Reshaping a nanobody against a Hydrogenobacter thermophilus nucleoid-associated protein

A methionine sat on a short strand of the target, the nucleoid-associated protein of Hydrogenobacter thermophilus. Two arginines preceded that strand, and beside it lay a helical surface mixing hydrophobic and polar side chains. The binder was a 126-residue nanobody.

Target sequence: MNIAELIKSLKGFEGLLESLKDELRQRREMIQKDDLTIVFNGLGEVLEIKCSQDVKFGDIRNTLMELLNQAQDISRDMMMQAIKKRFGGILGF

Starting nanobody: QVQLVESGGGLVQAGDSLRLSCAASGRTSSINTMAWFRQAPGKEREFVAAIDWKDGSTYYADSVRGRFTISKDNAKNTVNLRMNSLKSEDTAIYYCAANSGSIKYFGSLISLRDYWGQGTQVTVSS

The two are predicted to dock like this:
Amino acid sequence: MNIAELIKSLKGFEGLLESLKDELRQRREMIQKDDLTIVFNGLGEVLEIKCSQDVKFGDIRNTLMELLNQAQDISRDMMMQAIKKRFGGILGF
Amino acid sequence: QVQLVESGGGLVQAGDSLRLSCAASGRTSSINTMAWFRQAPGKEREFVAAIDWKDGSTYYADSVRGRFTISKDNAKNTVNLRMNSLKSEDTAIYYCAANSGSIKYFGSLISLRDYWGQGTQVTVSS
């Protein structure tokens, strides 16, 4: 493979990665515990934190931490599934 | 342990309506959400609708919004899916799902649903 062919292959791979990122960014997932709601996407970006009533931060911080960590776990699972769907035949089959 | 049993599937014509029901039994007091998913031949199981078991808030896939209505009857531990204006692309096995615990999930990942029913077939002929 000459260098021009390598560059073309790398640009094709960049296009697939951008398509994957765009798909994950457009996903909307929502989790809730007690009065707190977290909306996030498949890239792990937190889009919204909602609380149904006025609360002091000290009263909700553990629930907020739990939800933020759960959102990251869910986003990671979404990313892995999307990768497997697009590349599963190449990567291990 | 929660058991889910779907019912109400069948063969209908395009434009018809159909109502699915899902009965929950077992340790149902811990249920926080219920949902419908569907799987067409050769396709992955996909999200259809979800409902918050306590406050009744509803969430829909774009492909069914305005045509399908999810509702609940907490006294009977059931969730219903009323499907109007059915199309051939709605043909699928419809699965009921539920989650329990303190964190509510309203998303589309099938791996995050705690309990599944066995499914009920819906076939829409043209």

Residues were numbered sequentially along each chain, without an antibody numbering scheme. All structures and binding outcomes here were computed, and none was measured.

Initially, the nanobody's third binding loop, CDR3, made most of the contacts. Its K104 and F106 formed backbone hydrogen bonds with target Q32 and M30, while I103, Y105, L109 and L112 reached the helical surface. Y59, in CDR2, rested on target M30. Each candidate carried replacements in the nanobody and was compared with the working design, the best so far.

The first candidate, S102G/F106V, was predicted to bind far more weakly. S102 had rested against target K33, and F106 had both covered M30 and bonded to its backbone. Glycine adds flexibility and valine has less reach, either of which might have loosened the loop, but no reliable complex emerged to show how.

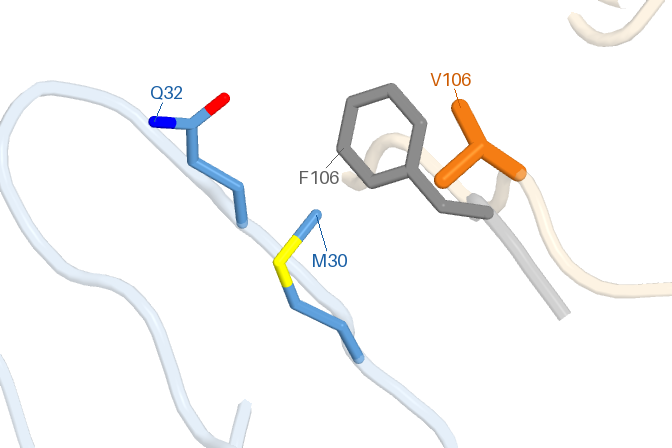
F106V beside target M30 and Q32, with the old side chain in gray, the new one in orange and target residues in blue. Here and below, any dashes link polar atoms that lie close in one sampled model; only those that persist from model to model count as bonds in the text.

With F106L/I110S, predicted binding was weaker. Leucine kept both the backbone bond and the packing at target M30, and position 110 had no lasting contact with either side chain. The contacts did not explain the decline.

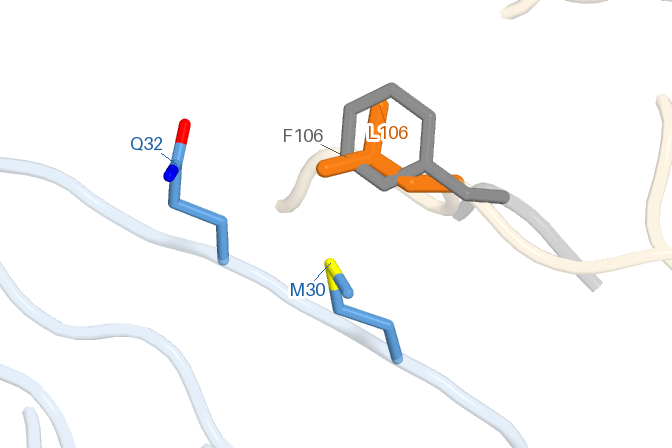
F106L beside target M30 and Q32.

N99Q/I110S was predicted to strengthen binding and became the working design. Neither CDR3 position held the target steadily before or after. Elsewhere, Y105 gained packing on target I31, while K104 stopped packing on Q32, suggesting an indirect effect on how the loop settled. Since I110S had now appeared in both a loss and a gain, its own contribution was unclear.

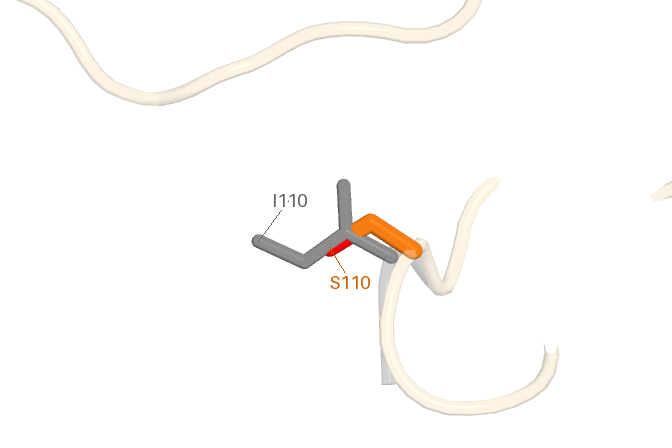
I110S, with no target residue near enough to be drawn.

For Y59K/Y105L/L109Q, predicted binding fell sharply. Y59 had touched target M30, Y105 had hydrogen-bonded to E29 while lying against I31 and I74, and L109 had covered M78. Leucine cannot supply tyrosine's side-chain hydrogen bond, and glutamine is a polar partner for methionine. Both were plausible costs, though the complex was too uncertain to inspect.

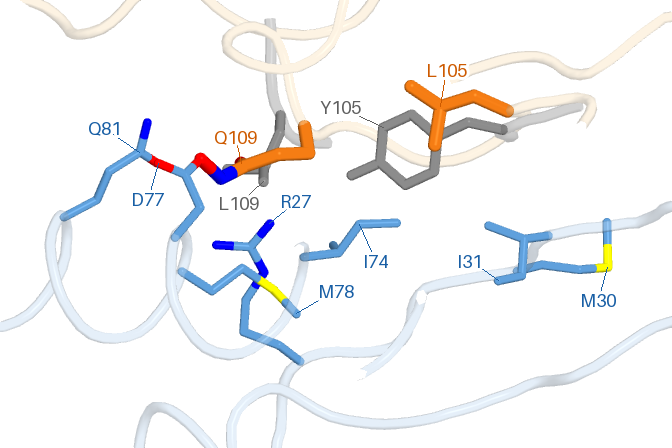
L109Q and Y105L near target residues including I31, I74 and M78.

S102G/F106L/R113Y gave stronger predicted binding and was carried forward. G102 only grazed target Q32 and K33, L106 preserved the contacts with M30, and position 113 still had no steady partner. Nanobody E44 gained a salt bridge with target K84, K104 gained a hydrogen bond to Q32, and Y59 left M30 and bonded to E29. I103 lost its contact with target Q70. The new polar contacts may have helped, but no single replacement could be credited.

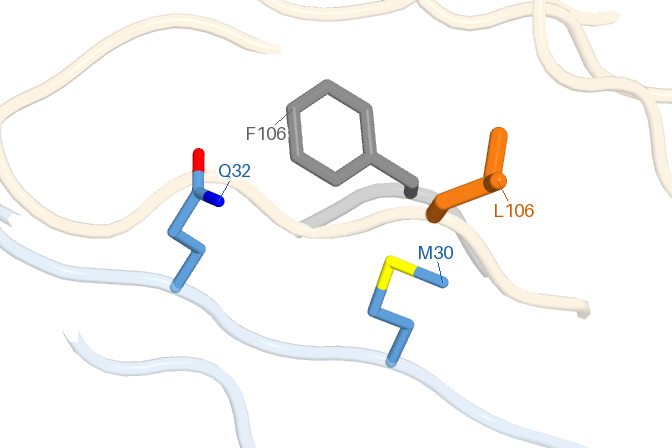
F106L shown with target M30 and Q32.

Predicted binding was much weaker with I103D/G107A/S110H. I103 had fitted among target I31, K33, E66 and L67, G107 had skimmed E29, and S110 had lacked a steady contact. No dependable binding arrangement was found. Putting aspartate beside two hydrophobic residues and a glutamate was probably costly, although the other replacements could have contributed.

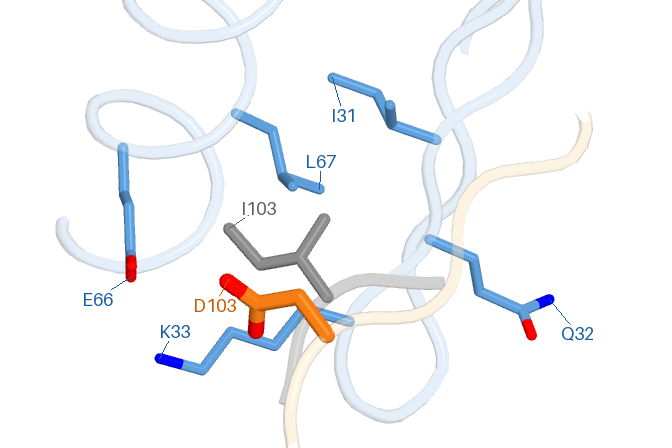
I103D, laid onto the earlier design's pose, with target I31, Q32, K33, E66 and L67.

Y59H/L109I was predicted to weaken binding. Histidine kept the tyrosine's hydrogen bond to the backbone of target R28, but lost its packing there and its bond to E29. Isoleucine still touched target D77 and M78 but no longer met I74, perhaps because it branches closer to the backbone than leucine does.

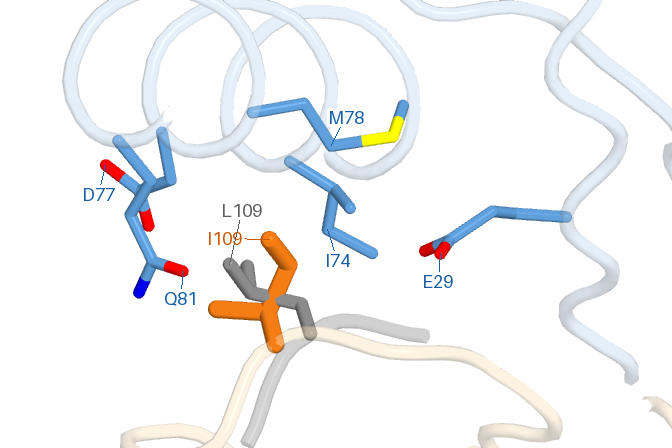
L109I near target I74, D77, M78 and Q81.

K104S/G107S brought a large drop in predicted binding. S104 retained the backbone pairing with target Q32 but lost lysine's additional hydrogen bond and packing. S107 gained a hydrogen bond to target E29, while Y105 lost its own bond to that residue and I103 lost contact with I31. The serine may have competed with Y105, a reminder that a new hydrogen bond can come at a neighbor's expense.

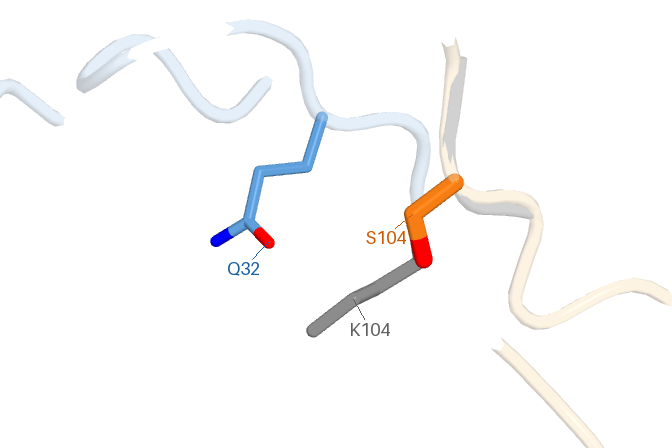
K104S beside target Q32.

I103V/G107R/L109P was predicted to bind far more weakly. Valine shortened the side chain lying against target I31 and L67, arginine added bulk where glycine had brushed E29, and proline replaced the leucine spanning I74, D77 and M78. Proline also restricts the backbone, so the loop may have been distorted, but the model could not place the nanobody with confidence.

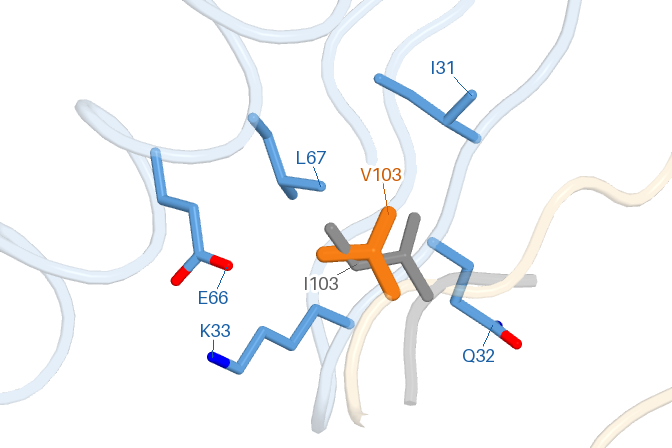
I103V among target I31, Q32, K33, E66 and L67.

G102S/L106F, which restored two starting residues, made predicted binding weaker. S102 touched the target only lightly, and F106 made the same contacts with M30 as leucine. I103 regained target Q70, but the E44 salt bridge to K84, the Y59 bond to E29 and the L109 contact with I74 disappeared. Glycine and leucine were thus preferable as a pair in this background, even though F106L had accompanied a loss earlier.

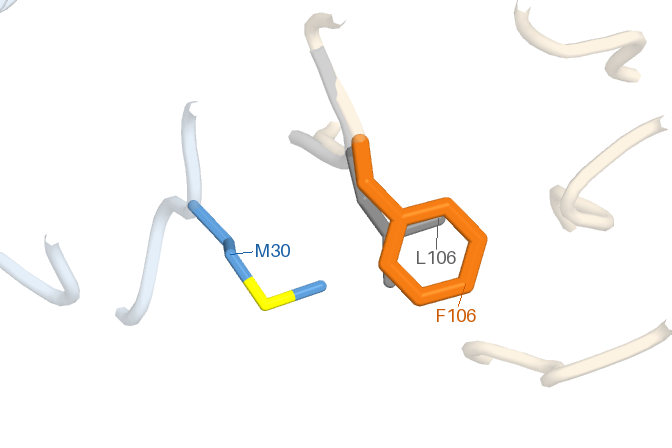
L106F beside target M30.

Y59F/L109M left predicted binding about the same, and the working design was retained. Phenylalanine packed on target R28 but, lacking a hydroxyl, bonded to neither R28 nor E29. Methionine kept target D77 and M78 and exchanged I74 for Q81, while Y105 lost contact with I31. The hydrogen bonds at position 59 therefore seemed dispensable, unless methionine compensated for them.

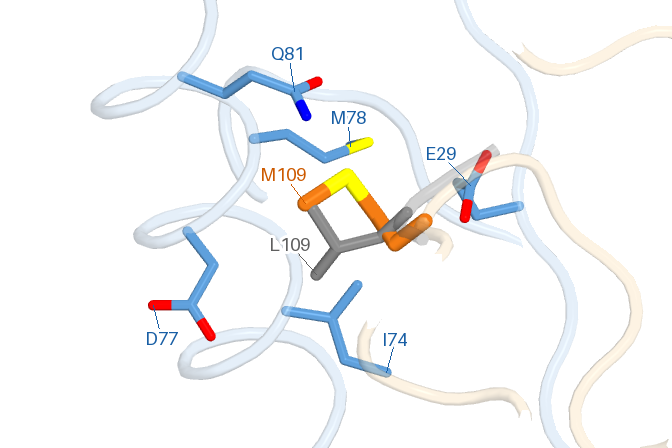
L109M near target I74, D77, M78 and Q81.

With Q99L/G107R/L109A, predicted binding was far weaker. Q99 had made no steady contact, G107 had lain close to target E29, and L109 had covered I74, D77 and M78. Alanine would leave much of that patch bare, and arginine might crowd the loop despite the nearby negative charge. Without a trustworthy complex, these remained inferences.

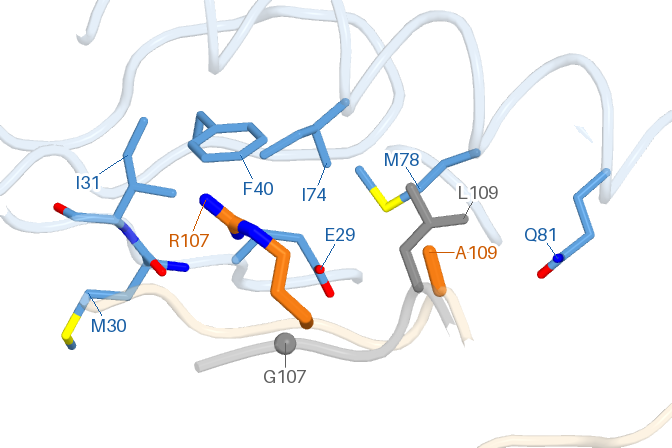
L109A and G107R, laid onto the earlier design's pose, near target residues including E29, I74 and M78.

G102F/Y105F was predicted to weaken binding greatly. It placed a large ring where glycine had grazed target Q32 and K33, and removed the hydroxyl of Y105, which had bonded to E29. No convincing complex formed in the model, so crowding at one position could not be separated from a lost bond at the other.

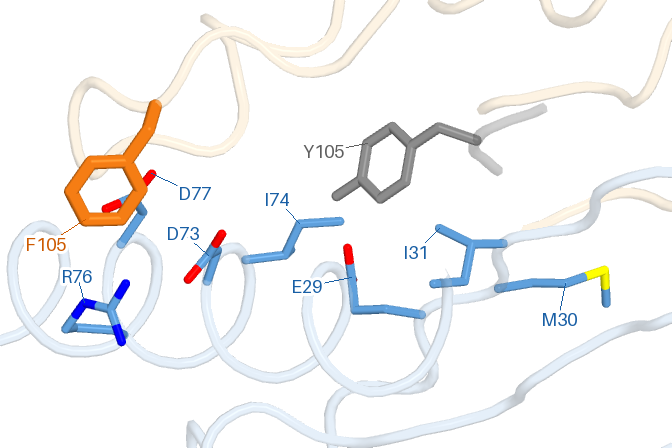
Y105F, laid onto the earlier design's pose, near target residues including E29, I31 and I74.

Y59D/G102D made predicted binding stronger and became the working design. Position 59 gave up its contacts with target R28 and its bond to E29, forming a salt bridge with R27 instead. D102, like glycine, scarcely met target Q32 and K33. The salt bridge was a plausible source of the gain, even though D59 lay near the negative target E29 and nanobody R65 now lay near the positive target R27.

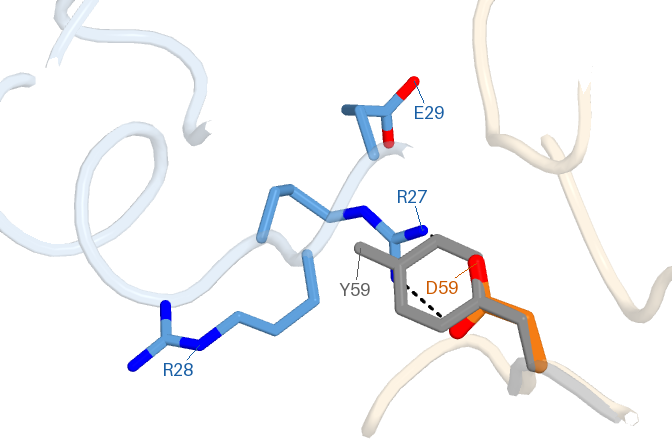
Y59D beside target R27, R28 and E29.

For Y105I/L106R/L112I, predicted binding was much weaker. I105 still packed on target I31 and I74 but could not bond to E29. R106 retained the contacts with target M30, and I112 those with I74. The D59 salt bridge to R27 also vanished, along with both like-charge approaches. Keeping the packing was evidently insufficient, possibly because the polar anchors were gone.

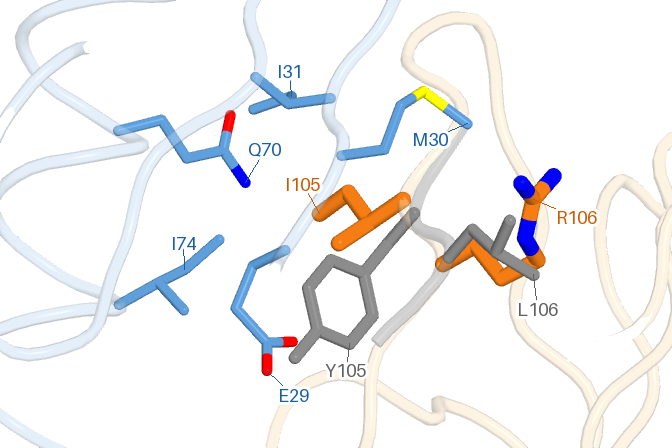
Y105I and L106R near target E29, M30, I31, Q70 and I74.

D59N/K104R was predicted to weaken binding. Neutral asparagine traded the salt bridge with target R27 for a hydrogen bond to the R28 backbone. Arginine kept the backbone pairing and packing at target Q32 but lost the additional hydrogen bond and the contact with M30. I103 regained target Q70, and L109 lost D77. Both like-charge approaches were relieved, apparently without making up for the losses.

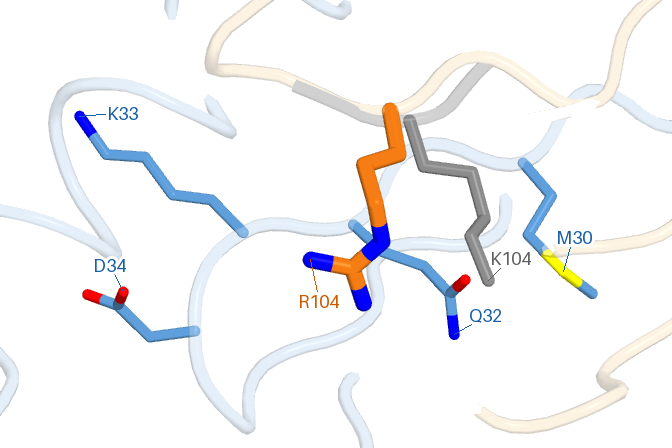
K104R near target M30, Q32, K33 and D34.

The best design overall was the one produced by Y59D/G102D. Relative to the start it carried Y59D/N99Q/S102D/F106L/I110S/R113Y, with far stronger predicted binding and a confidently modelled interface.

Final nanobody: QVQLVESGGGLVQAGDSLRLSCAASGRTSSINTMAWFRQAPGKEREFVAAIDWKDGSTDYADSVRGRFTISKDNAKNTVNLRMNSLKSEDTAIYYCAAQSGDIKYLGSLSSLYDYWGQGTQVTVSS

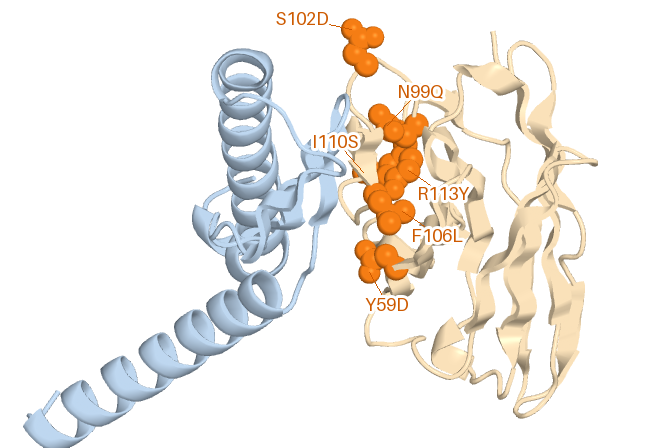
The final complex, with the target in pale blue, the nanobody in pale orange and side chains that differ from the start as orange spheres.

The predictions favored a CDR3 that paired its backbone at positions 104 and 106 with target Q32 and M30. Lysine at 104 added a hydrogen bond to Q32, and leucine at 106 covered M30. Isoleucine at 103 suited target I31 and L67, while tyrosine at 105 both packed on I31 and I74 and bonded to E29, which S108 also engaged. The helical patch at target I74 and M78 favored leucine, or perhaps methionine, at 109, supported by L112. Target R27 was best met by aspartate at 59, with packing from framework F47 and a backbone bond from Y60.

The predictions also favored keeping glycine at 107 and a modest side chain at 102. They argued against shortening or charging I103, replacing K104 or Y105, and putting a small residue, a polar one or proline at 109. Because every candidate combined replacements, these preferences were patterns across candidates, with no position tested alone.